# Editing a nanobody against DNA gyrase inhibitory protein

The target is DNA gyrase inhibitory protein from Gammaproteobacteria: MNYEIKQEEKRTVAGFHLVGPWEQTVKKGFEQLMMWVDSKNIVPKEWVAVYYDNPDETPAEKLRCDTVVTVPGYFTLPENSEGVILTEITGGQYAVAGSSCSR

The starting nanobody, numbered sequentially like the target: QVQLQESGGGLVQAGGSLRLSCAASGRTYLIIYMGWFRQAPGKEREFVAAINWFSGSTNYADSVKGRFTISRDNAKNTVYLQMNSLKPEDTAVYYCAAEGGEILGERLAYWGQGTQVTVSS

The structures here are computed rather than measured, so every effect on binding is a prediction too.

## Across the three CDRs

Binder S55, in CDR2, only grazes target M34, W47 and R103, while E102, in CDR3, makes backbone hydrogen bonds with target A49 and Y51. Does binding get worse or better with S55V and E102I together? Better, most likely. V55 packs against target M34 and W47, and I102 keeps the backbone bonds while resting on target V48. Both edits bring nonpolar side chains to nonpolar surfaces, which plausibly helps, though neither can take the credit alone. This variant becomes the working design.

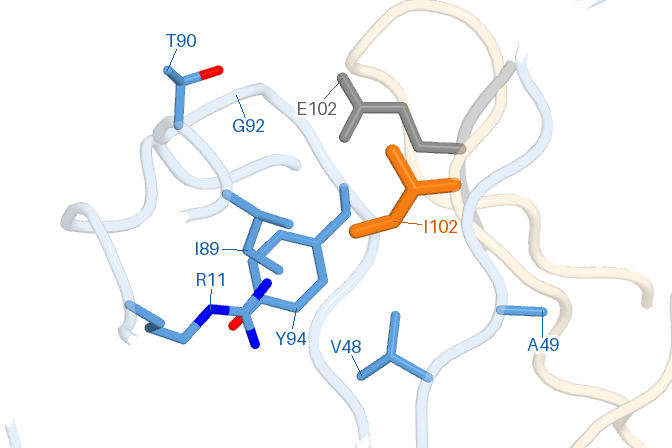
E102I near target V48, A49 and Y94, with the old side chain gray, the new one orange and target residues blue. Here and below, any dashes link polar atoms that lie close in one sampled model; only those that persist from model to model count as bonds in the text.

Binder L30, in CDR1, lies against target Y51. Would L30F damage the interface? No, predicted binding benefits. The pose shifts, F30 reaches target W22 as well as Y51, and binder I103 also meets W22. A broad ring seems to span these aromatic residues better than leucine does. L30F joins the working design.

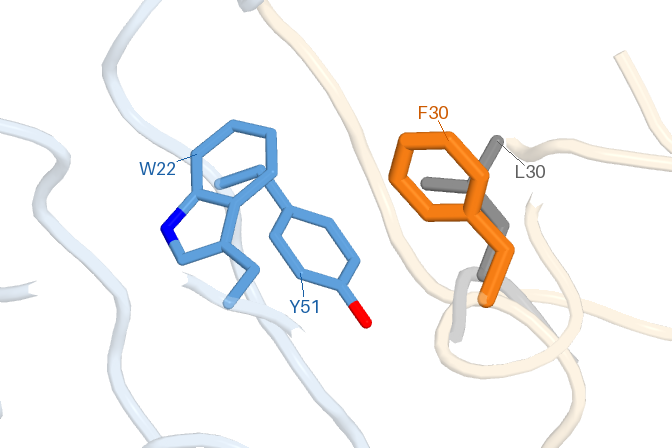
L30F beside target W22 and Y51.

## Around the target's W22 and Y51

Binder Y29, also in CDR1, packs on target W22 and E23 and hydrogen-bonds to Y51 in a contact involving backbone. If Y29H were the only difference from the working design, would binding remain the same? No, it is predicted to decrease. Histidine still meets W22 and E23, but the hydrogen bond goes, and binder R27 leaves target P55. The smaller, more polar ring may fill this spot less well, and Y29 stays.

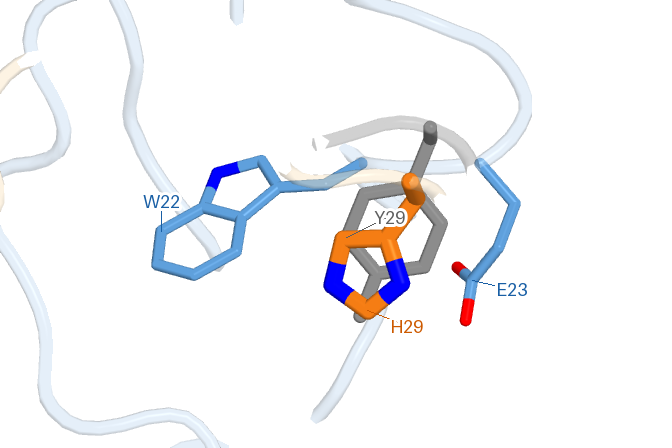
Y29H beside target W22 and E23.

The next variant pairs Y29S, at that same tyrosine, with F54L in CDR2, where the phenylalanine rests on target F30. How does its affinity compare with the working design's? The two match closely in the prediction. S29 hardly reaches target E23, and binder R27 loses its salt bridge to target D56. But L54 touches target F30 and W47, and the shifted pose brings binder framework residue F37 onto target A95 and V96. Gains may offset losses, and neither edit is kept.

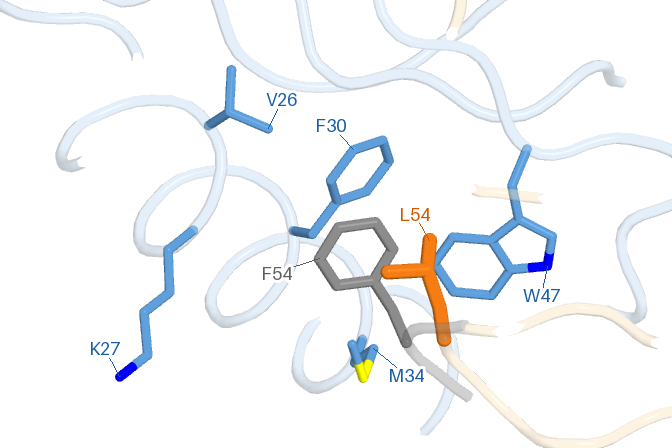
F54L near target V26, K27, F30, M34 and W47.

Binder I32, in CDR1, nestles among target F30, W47, V48 and A49. Is binding worse or better with I32P? Far worse, most likely. Proline keeps only a glancing contact with W47, and the pose moves. It probably cannot fill this hydrophobic patch as isoleucine does, and its constrained backbone may distort the loop. I32 stays.

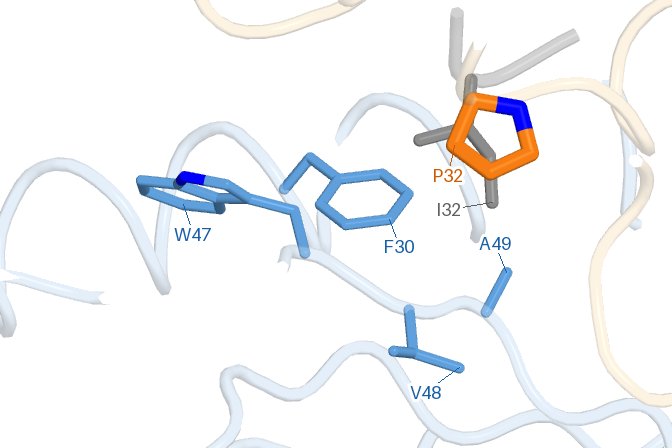
I32P near target F30, W47, V48 and A49.

Binder Y29 and CDR3's I103 each touch target W22 and Y51. Would Y29V with I103T harm the interface? Yes, predicted binding suffers badly. V29 merely brushes target E23, T103 scarcely meets Y51, and in the altered pose binder L104 loses its backbone bond to Y51. Shrinking both side chains probably leaves the aromatic patch poorly covered, although the blame cannot be divided between them. Both edits are dropped.

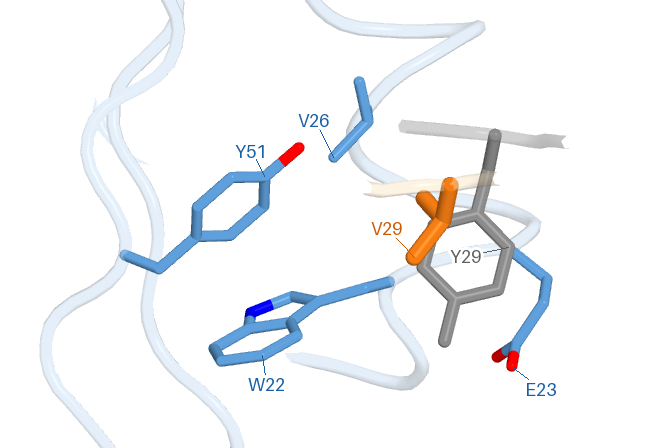
Y29V near target W22, E23, V26 and Y51.

Binder L104, in CDR3, holds target Y51 through a backbone hydrogen bond. With L104R as the only change, would binding stay the same? No, it is expected to fall. The bond survives, but the pose shifts and binder I103 comes off target W22. New contacts from binder L108 and A109 to target A95 through A97 apparently fail to compensate. The contacts do not show why arginine causes this, and leucine is retained.

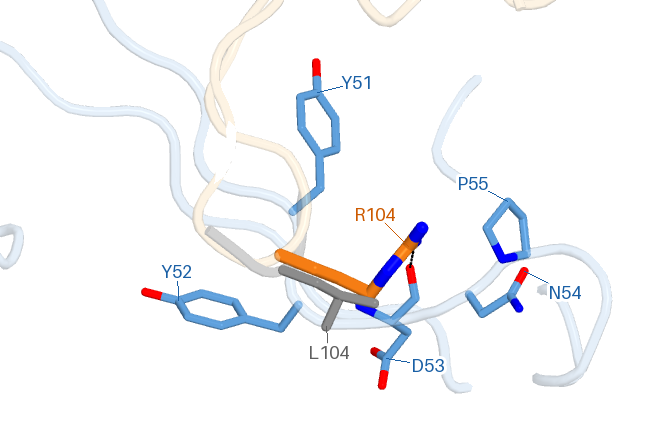
L104R alongside target Y51 through P55.

Return to binder Y29, with its contacts to target W22, E23 and Y51. How does Y29N compare with the working design? Its predicted affinity falls far short. Asparagine keeps only E23, the pose changes, and binder R27 leaves target P55. A large ring seems valuable here, though the variant with serine and F54L suggests that its loss can be offset in another pose. Y29 remains.

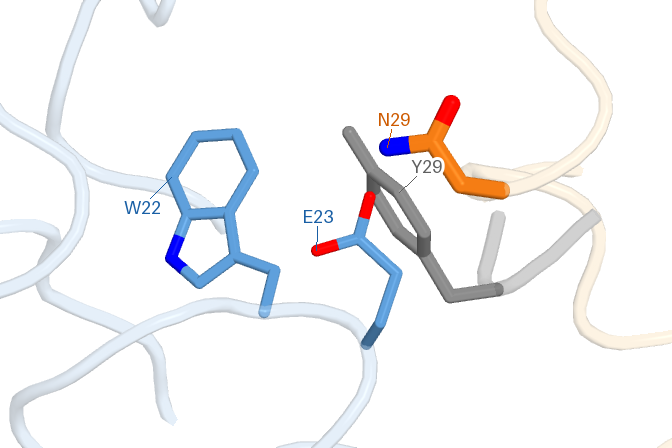
Y29N beside target W22 and E23.

## CDR3 near the target's E46 and Y94

Binder R107 forms a salt bridge with target E46 but also sits near the positive target R11. Does R107K make binding worse or better? Most likely neither. In a shifted pose, lysine lies along target G92, Q93 and Y94 and hydrogen-bonds to the Q93 backbone. Giving up both an attraction and a repulsion may come out about even. The working design keeps R107.

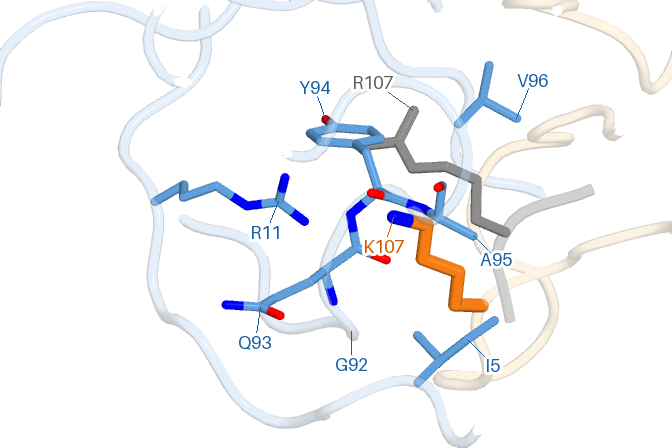
R107K near target R11, G92, Q93 and Y94.

Binder I102 pairs its backbone with target A49 and Y51 and, in the working design's model, leans on target Y94. Would I102M damage the interface? Yes, binding likely suffers. The backbone bonds persist, but the pose moves and methionine touches target G91 instead of Y94. Branched isoleucine may suit this strand-like stretch better than a flexible chain does, and it stays.

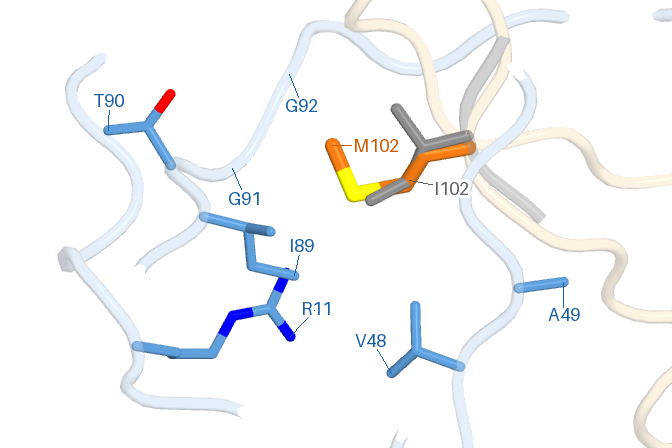
I102M near target V48, A49, I89 and G91.

Next door, binder G101 has only faint contact with target A49 and Y51. If G101R were the sole difference, would binding hold steady? No, it is predicted to drop sharply. Arginine gains salt bridges to target E8 and E46 and packs on V48, though it also approaches target R11. Meanwhile the pose shifts, and binder I102 loses its backbone bonds to A49 and Y51. The likely lesson is that new salt bridges cannot pay for broken backbone pairing. Glycine stays.

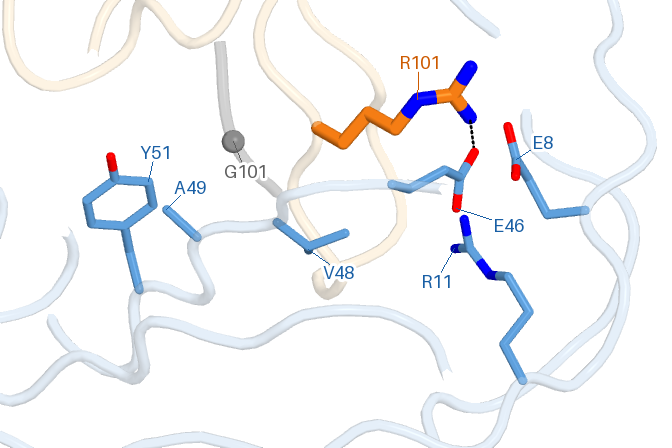
G101R near target E8, R11, E46 and V48.

Binder E99 sits close to target E46, one negative charge beside another. How does E99Y compare with the working design in affinity? It is predicted to outperform it by a wide margin. Tyrosine packs on target Y94, and as the pose adjusts, binder G100 gains a backbone bond to target A49, Y29 reaches target V26, and L104 meets target D53. Replacing a repulsion with aromatic packing probably lets CDR3 settle more fully against the target. E99Y is carried into the working design.

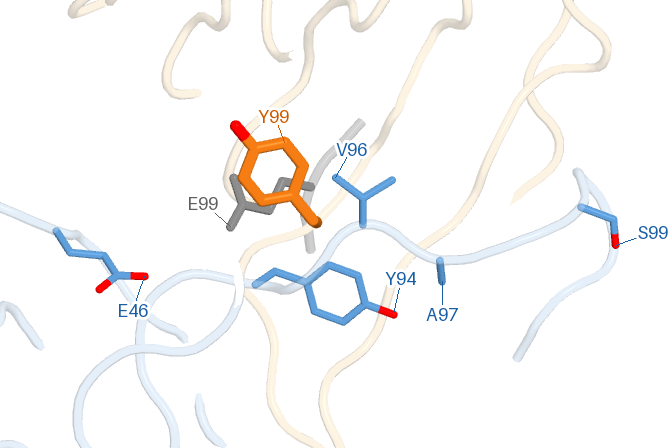
E99Y near target E46, Y94, V96 and A97.

## The W47 patch and the far side of CDR3

Binder I32 now rests on target F30, W47 and A49. Does binding get worse or better with I32F? Much worse, by the prediction. Phenylalanine touches all of these and V48 too, but the pose shifts. Binder Y33 loses its hydrogen bond to the target W47 backbone, and Y29 loses target V26 and its bond to Y51. The ring is probably too bulky, gaining contact at its neighbors' expense. I32 is kept.

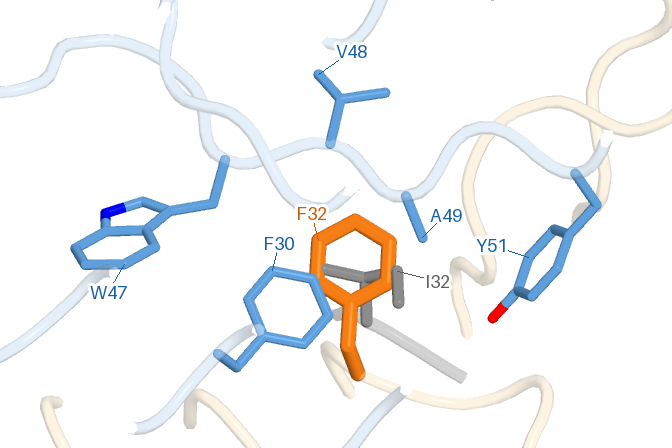
I32F among target F30, W47, V48, A49 and Y51.

In the working design, binder R107 now lies against target G91 and Y94. Would R107S hurt the interface? No, binding likely holds. Serine packs on target G92 and hydrogen-bonds to its backbone. Since lysine was also tolerated earlier, this position seems to depend little on length or charge. With no clear gain, R107 remains.

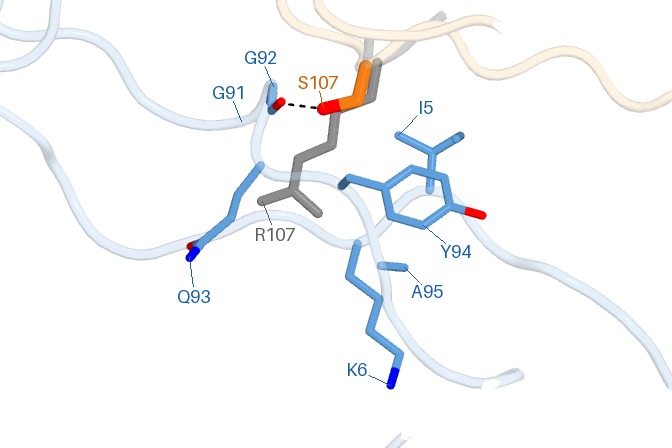
R107S near target G91, G92, Q93 and Y94.

In CDR2, binder N52 just skims target W47, while V55 packs on target M34 and W47. With N52L and V55A together, would binding remain the same? Yes, roughly the same in the prediction. Leucine takes up contact with W47 as alanine gives it up, and A55 still touches M34. Nonpolar bulk may simply have moved from one position to another. Neither edit is adopted.

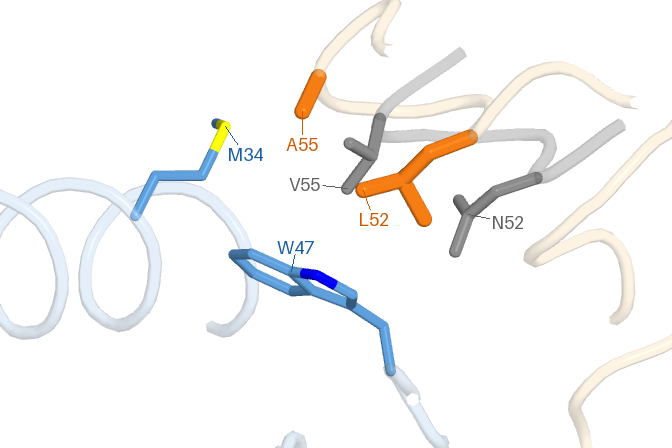
V55A and N52L beside target M34 and W47.

I32P comes up again, now with Y99 present and binder I32 against target F30, W47 and A49. How does this variant compare with the working design? It falls short in predicted affinity. Proline keeps F30 and A49 but lets go of W47, and binder Y29 loses target V26. The penalty is milder than before, perhaps because the pose holds this time, but proline again seems to underfill the patch. Isoleucine stays.

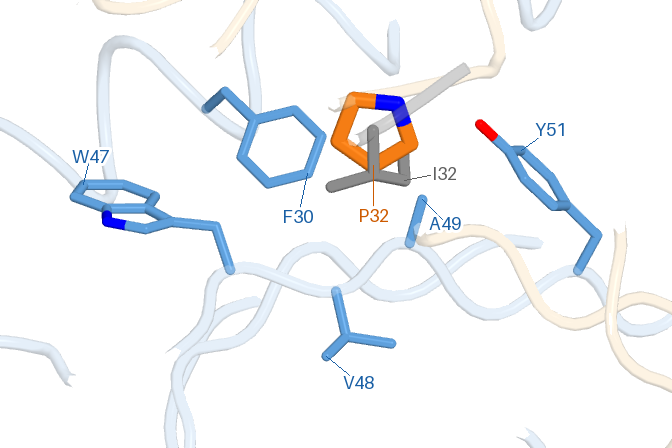
I32P near target F30, W47, V48, A49 and Y51.

Binder I103 lies across target W22 and Y51. Is binding worse or better with I103W? Most likely neither. Tryptophan keeps Y51, gives up W22, and extends to target N54 and P55, with a hydrogen bond to the D53 backbone. The pose shifts, and binder L108 leaves Y51. This looks like an even exchange of contacts, and I103 is retained.

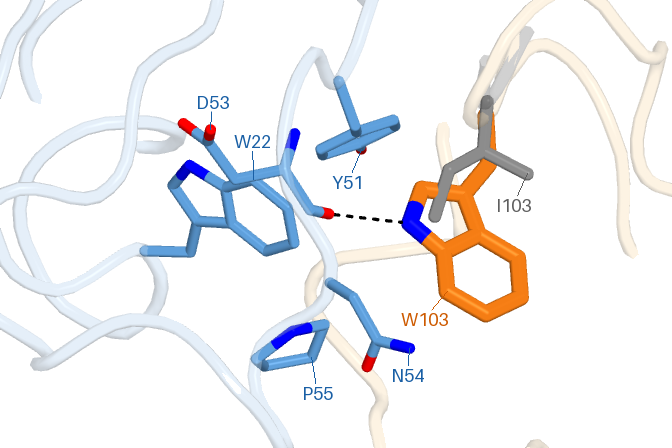
I103W near target W22, Y51, D53, N54 and P55.

## The interface as a whole

The best design carries L30F, S55V, E99Y and E102I. It is predicted to bind far better than the starting nanobody, with a confidently modelled interface.

Its sequence is: QVQLQESGGGLVQAGGSLRLSCAASGRTYFIIYMGWFRQAPGKEREFVAAINWFVGSTNYADSVKGRFTISRDNAKNTVYLQMNSLKPEDTAVYYCAAYGGIILGERLAYWGQGTQVTVSS

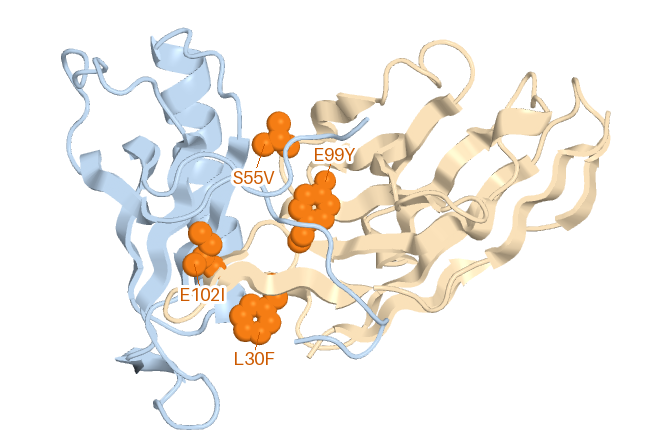
The final complex, with the target pale blue, the binder pale orange and the side chains that differ from the start as orange spheres.

So what does this target want from a binder? The predictions favor a CDR3 that pairs its backbone with the target's strand, through binder G100, I102 and L104 against target A49 and Y51. Glycine at binder 101, isoleucine at 102 and leucine at 104 suit that arrangement. At binder 99, they favor a neutral aromatic residue on target Y94 over an acid near target E46.

Around target W22 and Y51, they favor aromatic rings at binder 29 and 30 and a sizeable hydrophobic side chain at 103. The patch of target F30, M34 and W47 suits a closely fitting isoleucine at binder 32 and nonpolar CDR2 residues such as F54 and V55. Binder Y33 adds a hydrogen bond to the target W47 backbone, and R27 a salt bridge to target D56, while binder 107 is permissive.

The predictions argue against proline or phenylalanine at binder 32, histidine or asparagine at 29, methionine at 102, and arginine at 101 or 104. Above all, they disfavor side-chain contacts gained at the cost of the hydrogen bonds along the target's strand.